# Nanobody substitutions against a 4a-hydroxytetrahydrobiopterin dehydratase

The target, 4a-hydroxytetrahydrobiopterin dehydratase from Thermogymnomonas acidicola: MRNVDLPGRDWVLVPERIRREFRFSSYEKAREFATRIAELAQKEGHHPDITLSYGRVTVELTTHDEMSVTEKDTGMARKIEELFRNMQQ

The starting binder, a 126-residue nanobody: QVQLQESGGGLVQAGGSLRLSCAASGNVSSILEMGWYRQAPGKERELVASIIGDFGTKYADSVKGRFTISRDNAKNTVYLQMNSLKPEDTAVYYCAARLIRDGILYIKWGAPMDYWGQGTQVTVSS

Modelled complex:
């Protein structure tokens, strides 16, 4: 296994992917966050799996071509972390 | 319900330009993605360009560098600027939108669009 520099302890490394759940005080905030992740993913050409439920957004990242976690995944995860922090002000 | 109204199609000579517009109305706050597809006679409908938010753009390889998708959020309108047109760009161009579904939502990349306009003809003569 290559060294994977996870963005923090809230990200879980599982076989072939990384995953984090993000929690919000309202559905509307969770929906906004999911939409902003989708916008980023389309611009970057790297698409996480995004599940929106209640005030929660679950993000899973993997590089399908590699069947593993790569710097594309961890880089995207860091950008998603920044989005989350900015929304929590 | 979302309604999509295209405009701006027409006849243009090769090397020319056109700008398509698609105005969305109805439940526009639920729109995740808007985009343009095209279908030439005897061919399958194909994605031309789509946009999520303000800057999440995607283009078909055949139009990169020539076409630009943009949006005006105040008017709930997306635009397709089509430059350096070629005869092979001749097609009916459809505006399409994908919604975020209510309740537990799941963003499914590559899923079909939810709503479609009626189409606008673009004809590029040689």
């Amino acid at each position: 296994m290559r060294n994977v520099d996870l963005p923090g302890r809230d990200w879980v490394l599982v076989p072939e992917r990384i995953r984090r759940e993000f929690r919000f005080s309202s559905y509307e905030k969770a929906r906004e966050f999911a939409t902003r992740i989708a916008e980023l993913a389309q611009k970057e050409g790297h698409h996480p799996d995004i599940t929106l439920s209640y005030g929660r957004v679950t993000v899973e990242l993997t590089t399908h071509d590699e069947m593993s976690v790569t710097e594309k995944d961890t880089g995207m995860a860091r950008k998603i972390e920044e989005l989350f922090r900015n929304m929590q002000q | 319900q979302v309604q999509l109204q295209e405009s701006g199609g027409g006849l243009v000579q090769a090397g020319g330009s056109l700008r398509l517009s698609c105005a969305a109305s109805g439940n526009v706050s639920s729109i995740l993605e808007m985009g343009w597809y095209r279908q030439a006679p005897g061919k399958e409908r194909e994605l031309v360009a789509s946009i999520i938010g303000d800057f999440g753009t995607k283009y078909a390889d055949s139009v990169k560098g020539r076409f630009t998708i943009s949006r005006d959020n105040a008017k709930n309108t997306v635009y397709l600027q089509m430059n350096s047109l070629k005869p092979e760009d001749t097609a009916v161009y459809y505006c399409a939108a994908r919604l975020i579904r209510d309740g537990i939502l799941y963003i499914k990349w590559g899923a079909p669009m939810d709503y479609w306009g009626q189409g606008t003809q673009v004809t590029v003569s040689s």

The site combines a target helix, running through Arg31 to Lys43, with a neighboring loop at His47 and a strand carrying Ile50 and Leu52. Of the nanobody's binding loops, CDR1 and CDR2 meet the helix, while CDR3 touches the helix and hydrogen-bonds to the strand's backbone.

All structures and binding outcomes here are computed, and none is measured. Numbering is sequential along each chain rather than following an antibody scheme, and residues below belong to the binder unless marked as the target's. Each variant is made from and compared with the working design, the best so far.

## Asp102 to Tyr, Tyr106 to Ile

What happens when CDR3 takes Tyr at 102 and Ile at 106?

Result: This is a predicted gain, and both substitutions enter the working design. Asp102 only grazes target Tyr27, whereas Tyr102 packs against target Tyr27, Leu52, Ser53 and Tyr54 and hydrogen-bonds to the backbone of the last. Tyr106 hardly reaches the strand, but Ile106 nestles against target Ala34, Ile50 and Leu52, pairing backbones with Ile50. Better coverage of this nonpolar surface probably helps, though neither substitution can be credited alone.

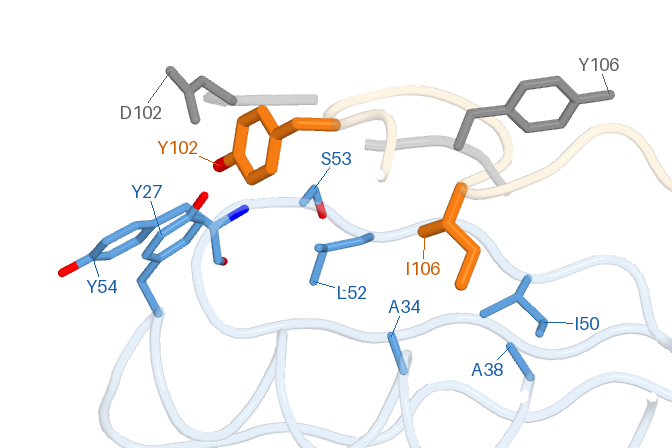
Tyr106 to Ile and Asp102 to Tyr, old side chains gray and new orange, with target residues including Tyr27, Ile50 and Leu52 in blue. Throughout, dashed lines are the polar contacts of just the one model drawn; the text counts only contacts that most of the models share.

## Ile52 to Val, Ile100 to Trp

How does a smaller residue in CDR2 combine with a larger one in CDR3?

Result: The variant underperforms badly in silico. Val52 keeps the isoleucine's contacts with target Ala38, Glu39 and Gln42. Trp100 extends beyond target Arg31 to Ala34, Thr35 and Leu52, while Tyr102 loses target Leu52 and its bond to target Tyr54. The bulky indole may displace its neighbor, so added contacts need not help.

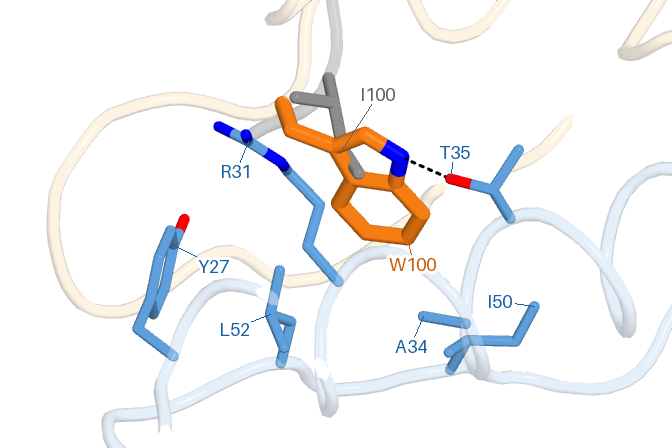
Ile100 to Trp, near target Arg31, Ala34, Thr35 and Leu52.

## Glu33 to Gln, Tyr102 to Ser

What follows from a neutral amide in CDR1 and a serine in CDR3?

Result: A much weaker binder is expected. Gln33 gives up a faint touch on target Gln42, Ser102 keeps none of the tyrosine's contacts, and the nanobody docks differently. Losing the ring's packing is the likelier cause, although the pair is not separated.

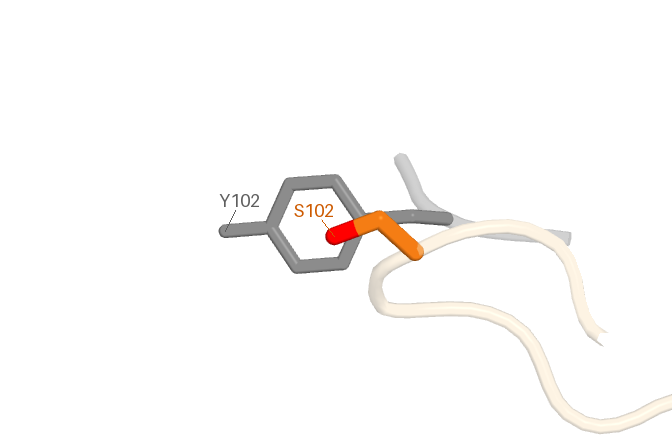
Tyr102 to Ser, with the old binder laid onto the new pose and no target residue near enough to draw.

## Gly53 to Phe, Gly56 to Tyr

How do aromatic rings fare in place of these CDR2 glycines?

Result: Predicted binding is about unchanged, and the working design stays. Position 53 goes from brushing target Glu39 to brushing target Arg31, Thr35 and Ala38. Tyr56 trades the glycine's backbone hydrogen bond to target Gln42 for packing against target Ala38, Ala41, Gln42 and His47. The pose differs, and the new packing may just offset what is lost.

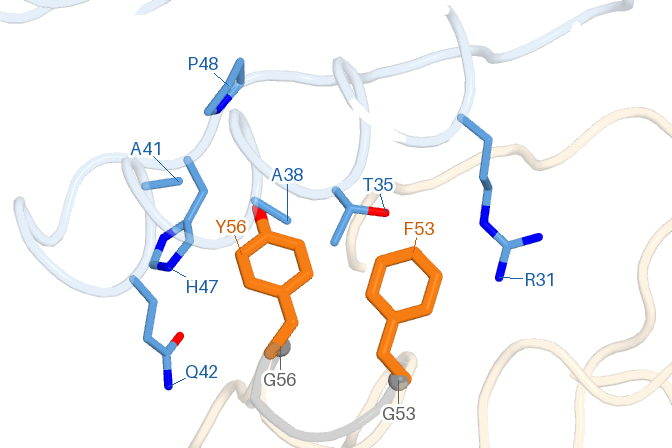
Gly56 to Tyr and Gly53 to Phe near target Thr35, Ala38, Gln42 and His47, with the old binder laid onto the new pose.

## Gly56 to Pro, Tyr102 to Asn

What do proline in CDR2 and asparagine in CDR3 bring?

Result: The predicted loss is large. The model finds no reliable placement, so new contacts cannot be read. Proline lacks a backbone NH and could disturb the bond from position 56 to target Gln42, while asparagine offers the strand far less surface than tyrosine.

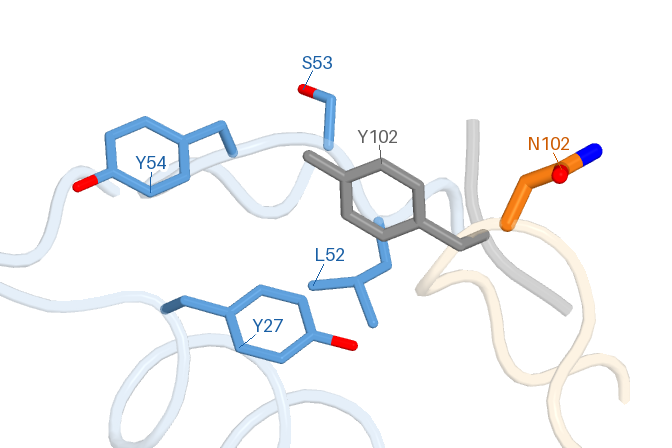
Tyr102 to Asn, laid onto the earlier pose beside target Tyr27, Leu52, Ser53 and Tyr54.

## Asp54 to Tyr, Leu105 to Met

What if a CDR2 acid becomes aromatic and a CDR3 leucine becomes methionine?

Result: By the model, this variant is far less likely to bind. Asp54 forms a salt bridge with target Arg36 and a backbone hydrogen bond to target Glu39; Tyr54 has no lasting contact. In a different pose, Met105 leaves target Asp49 and Ile50 to pack and pair backbones with target Leu52. The aspartate's bonds may outweigh its repulsion from target Glu39.

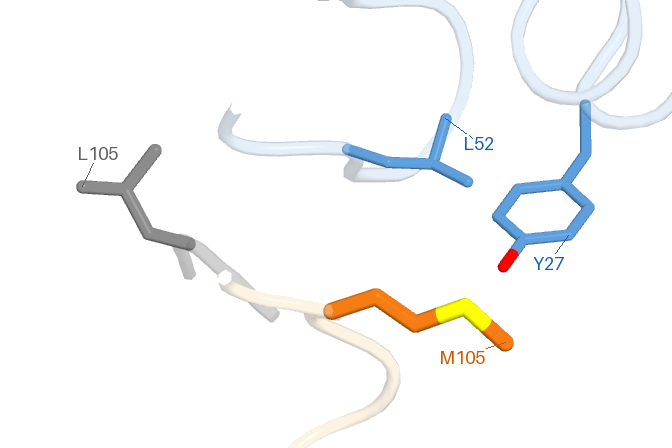
Leu105 to Met near target Tyr27 and Leu52, with the old binder laid onto the new pose.

## Lys58 to Tyr, Trp109 to Tyr

How does tyrosine serve at these CDR2 and CDR3 positions?

Result: The pair underperforms in silico. Position 58 still rests against target Gln42. Trp109 lies against target Ala38, Ala41 and His47 and bonds to the backbone of target Pro48, but Tyr109 holds none of these. Ile107 takes over some of that packing, apparently without replacing the indole's breadth and hydrogen bond.

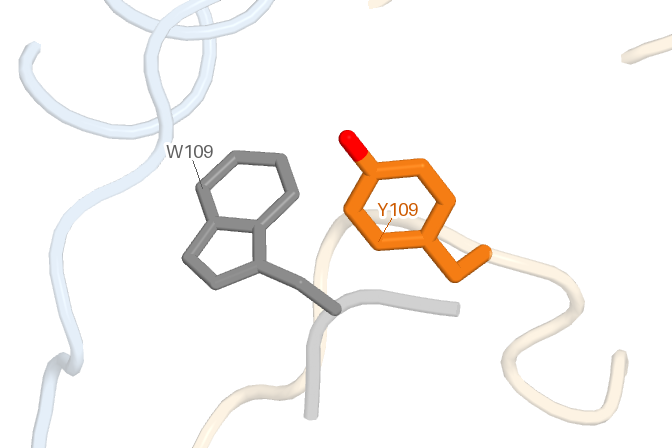
Trp109 to Tyr, with the old binder laid onto the new pose and no target residue within drawing range.

## Tyr102 to Gly, Ile106 to Arg

What is the effect of glycine and arginine in CDR3?

Result: It is a large predicted loss. Gly102 merely skims target Tyr27. Arg106 loses the isoleucine's packing and its backbone bond with target Ile50, and Gly103 no longer pairs with target Leu52. A long, charged side chain probably suits this nonpolar patch poorly, and the missing ring may add to the cost.

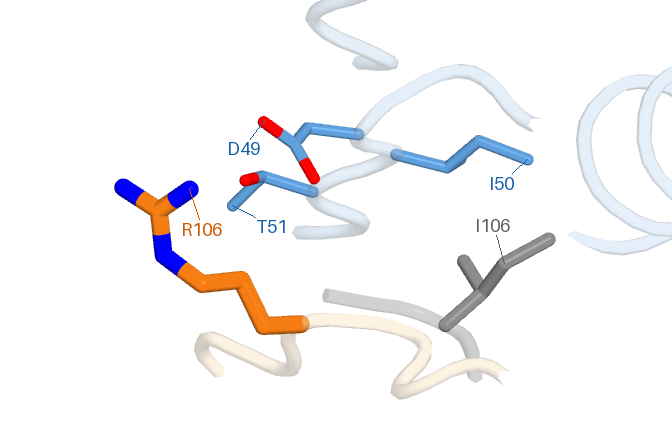
Ile106 to Arg near target Asp49, Ile50 and Thr51, with the old binder laid onto the new pose.

## Gly56 to Asp, Ile100 to Ser

How does the design respond to polar residues at these CDR2 and CDR3 positions?

Result: It is expected to bind far more weakly. No dependable pose emerges, leaving any explanation tentative. Asp56 would put negative charge near target Glu39, and Ser100 would offer less surface than isoleucine to target Arg31.

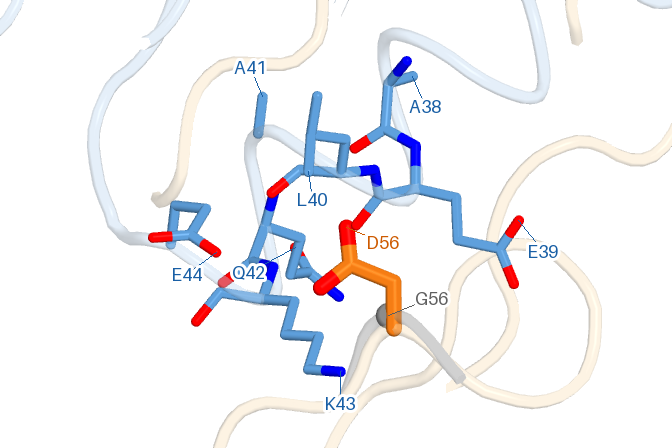
Gly56 to Asp, laid onto the earlier pose beside target residues Ala38 through Glu44.

## Ser29 to Asp, Ile100 to Val

What comes of an acid in CDR1 and a shorter branched residue in CDR3?

Result: Binding is less likely, by the model. Ser29 lightly touches target Arg31 and Ile100 leans on it, but neither replacement keeps a steady contact. Tyr102 also loses target Tyr27 and Ser53 and its bond to target Tyr54. Isoleucine's extra carbon may help seat CDR3.

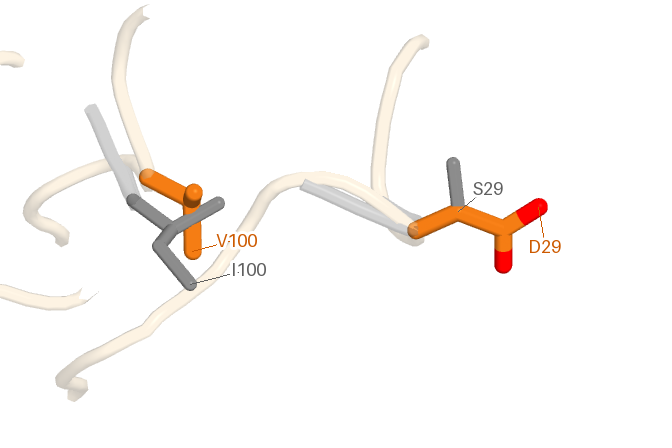
Ile100 to Val and Ser29 to Asp, with the old binder laid onto the new pose and no target residue close enough to show.

## Ile52 to Gln, Asp54 to Tyr

Where do glutamine and tyrosine in CDR2 leave the design?

Result: It underperforms by a wide margin in silico. Its placement is too uncertain to assign contacts. The substitutions remove both the isoleucine lying against the helix and the charge that pairs with target Arg36, and either could matter.

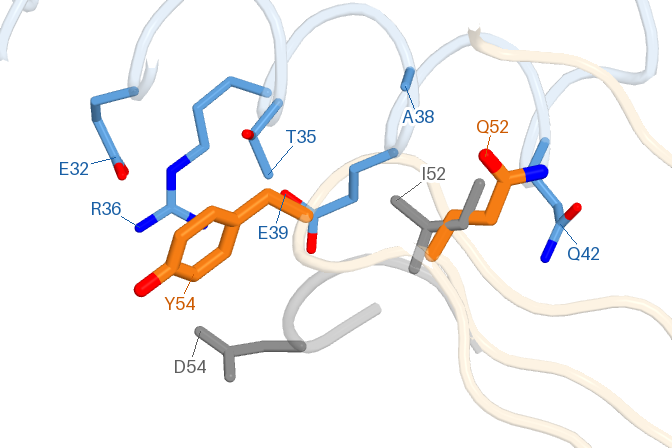
Ile52 to Gln and Asp54 to Tyr, laid onto the earlier pose near target Arg36, Ala38, Glu39 and Gln42.

## Lys58 to Asn, Tyr102 to Gly

What happens with asparagine in CDR2 and glycine in CDR3?

Result: The model expects a much weaker binder. Asn58 meets target Gln42 as lysine does. Gly102 retains only a glancing contact with target Tyr27, while Leu105 loses target Ile50 and Ile106 loses target Ala34. Removing the ring seems to loosen packing further along CDR3.

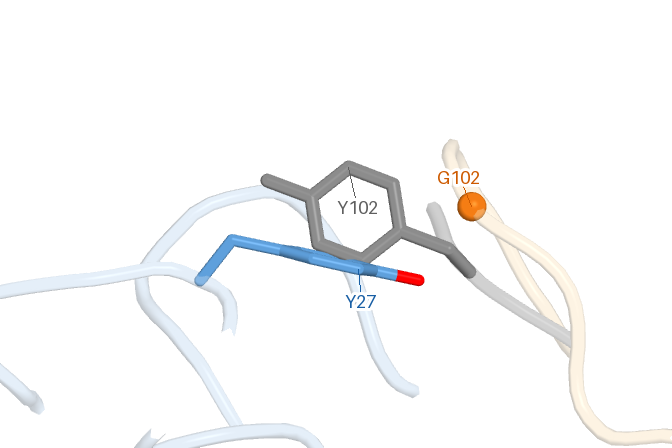
Tyr102 to Gly near target Tyr27, with the old binder laid onto the new pose.

## Phe55 to Tyr, Ile104 to Gln

How do a hydroxyl in CDR2 and an amide in CDR3 fare together?

Result: The variant outperforms in silico and becomes the working design. Tyr55 keeps the phenylalanine's packing and backbone bond with target Glu39 and also reaches target Lys43. Gln104, like the isoleucine, scarcely meets the strand, and Leu105 loses target Ile50. A polar-tipped ring may suit the charged helix surface, and glutamine may suit a position with little to pack against, but their shares are unknown.

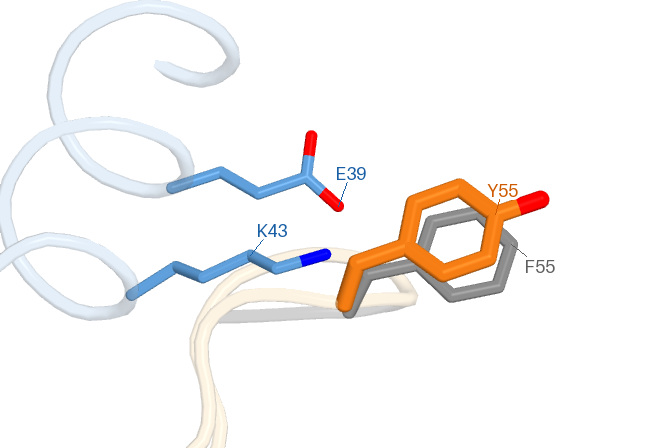
Phe55 to Tyr, beside target Glu39 and Lys43.

## Glu33 to Leu, Gly56 to Ala

What do these nonpolar substitutions in CDR1 and CDR2 do?

Result: They bring a large predicted loss. Beforehand, Glu33 grazes target Gln42 and the Gly56 backbone bonds to it; afterward, the model cannot settle on a pose. A methyl at 56 might disturb this close approach, though tyrosine is tolerated in another pose and Leu33 could be responsible.

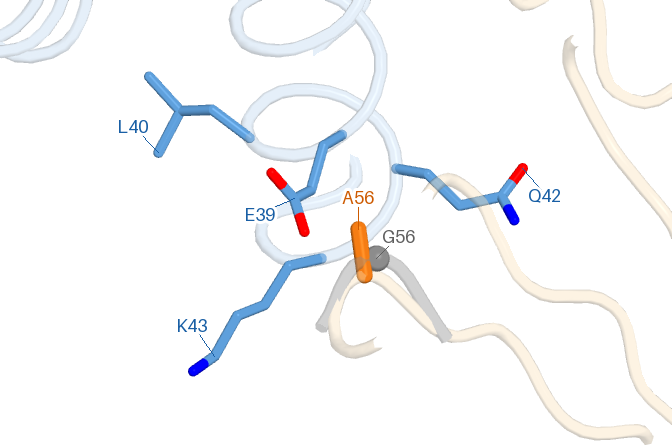
Gly56 to Ala, laid onto the earlier pose beside target Glu39, Leu40, Gln42 and Lys43.

## Ser50 to Asn, Gly103 to Ser

How do slightly larger residues in CDR2 and CDR3 compare?

Result: A weaker binder is expected. Position 50 still hydrogen-bonds to target Gln42, and position 103 still pairs backbones with target Leu52. The contacts do not explain the loss.

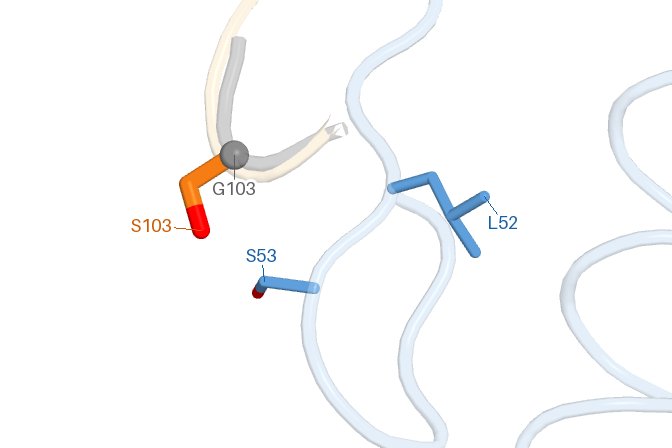
Gly103 to Ser, beside target Leu52 and Ser53.

## Leu32 to Phe, Lys58 to Trp

What follows when CDR1 and CDR2 each take an aromatic ring?

Result: The outcome is a predicted loss. Phe32 spreads from target Thr35 to Ala34 and Ala38, and Trp58 stays on target Gln42. The pose shifts, adding hydrogen bonds to target Arg31, Ser53 and Tyr54. However, Ser50 loses its bond to target Gln42, and Ile52 leaves target Glu39 and Gln42. The added bulk may lever CDR2 away from the helix.

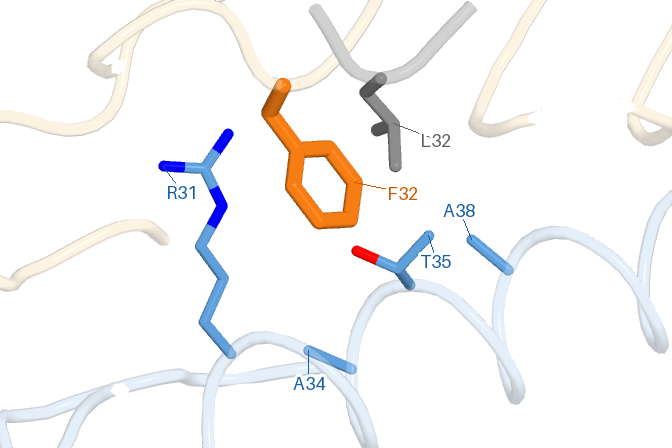
Leu32 to Phe, near target Arg31, Ala34, Thr35 and Ala38.

## Ser29 to Glu, Tyr102 to Glu

What does glutamate do in both CDR1 and CDR3?

Result: The variant is about as likely to bind, by the model, and is not carried forward. Position 29 keeps its backbone bond to target Arg31. Tyr102, which in this working design packs only against target Leu52, gives way to a glutamate that packs and hydrogen-bonds with target Tyr27 and forms a salt bridge with target Arg31. These interactions plausibly compensate for the ring.

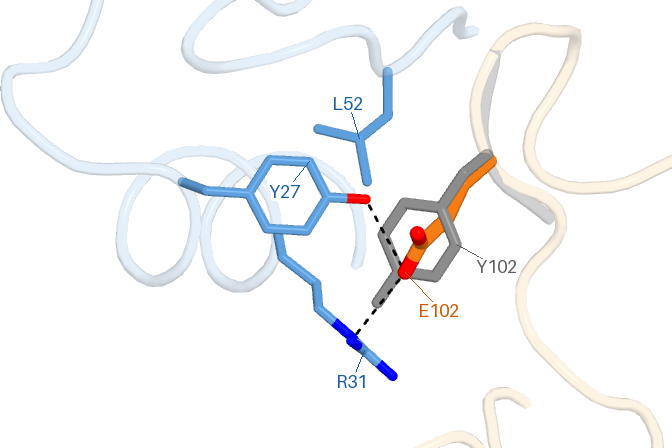
Tyr102 to Glu, near target Tyr27, Arg31 and Leu52.

## What this target wants from a binder

The best design overall carries Asp102 to Tyr, Tyr106 to Ile, Phe55 to Tyr and Ile104 to Gln, and is expected to be a far stronger binder than the start.

Its sequence: QVQLQESGGGLVQAGGSLRLSCAASGNVSSILEMGWYRQAPGKERELVASIIGDYGTKYADSVKGRFTISRDNAKNTVYLQMNSLKPEDTAVYYCAARLIRYGQLIIKWGAPMDYWGQGTQVTVSS

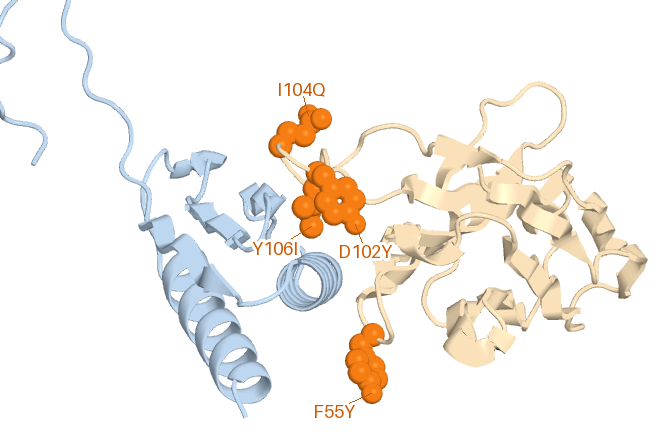
The whole final complex, target pale blue and binder pale orange, with side chains that differ from the start as orange spheres.

In CDR3, the predictions favor backbone pairing with the target strand through Gly103 and Ile106, supported by nonpolar packing. That means isoleucine at 106 between helix and strand, isoleucine at 100 against target Arg31, and tryptophan at 109 beside target His47. Position 102 does best with a side chain that reaches a partner, either tyrosine or, alongside Glu29, glutamate.

Along the helix, they favor moderate nonpolar side chains at Leu32 and Ile52, with Asp54 and Tyr55 by target Glu39, and Ser50, Gly56 and Lys58 around target Gln42.

They disfavor Gly, Ser or Asn at 102, Arg at 106, Tyr at 54 or 109, resizing Ile100, and Pro, Asp or Ala at 56, as well as bulk that gains contacts at its neighbors' expense. Because every substitution comes in a pair, each single-position preference remains an inference.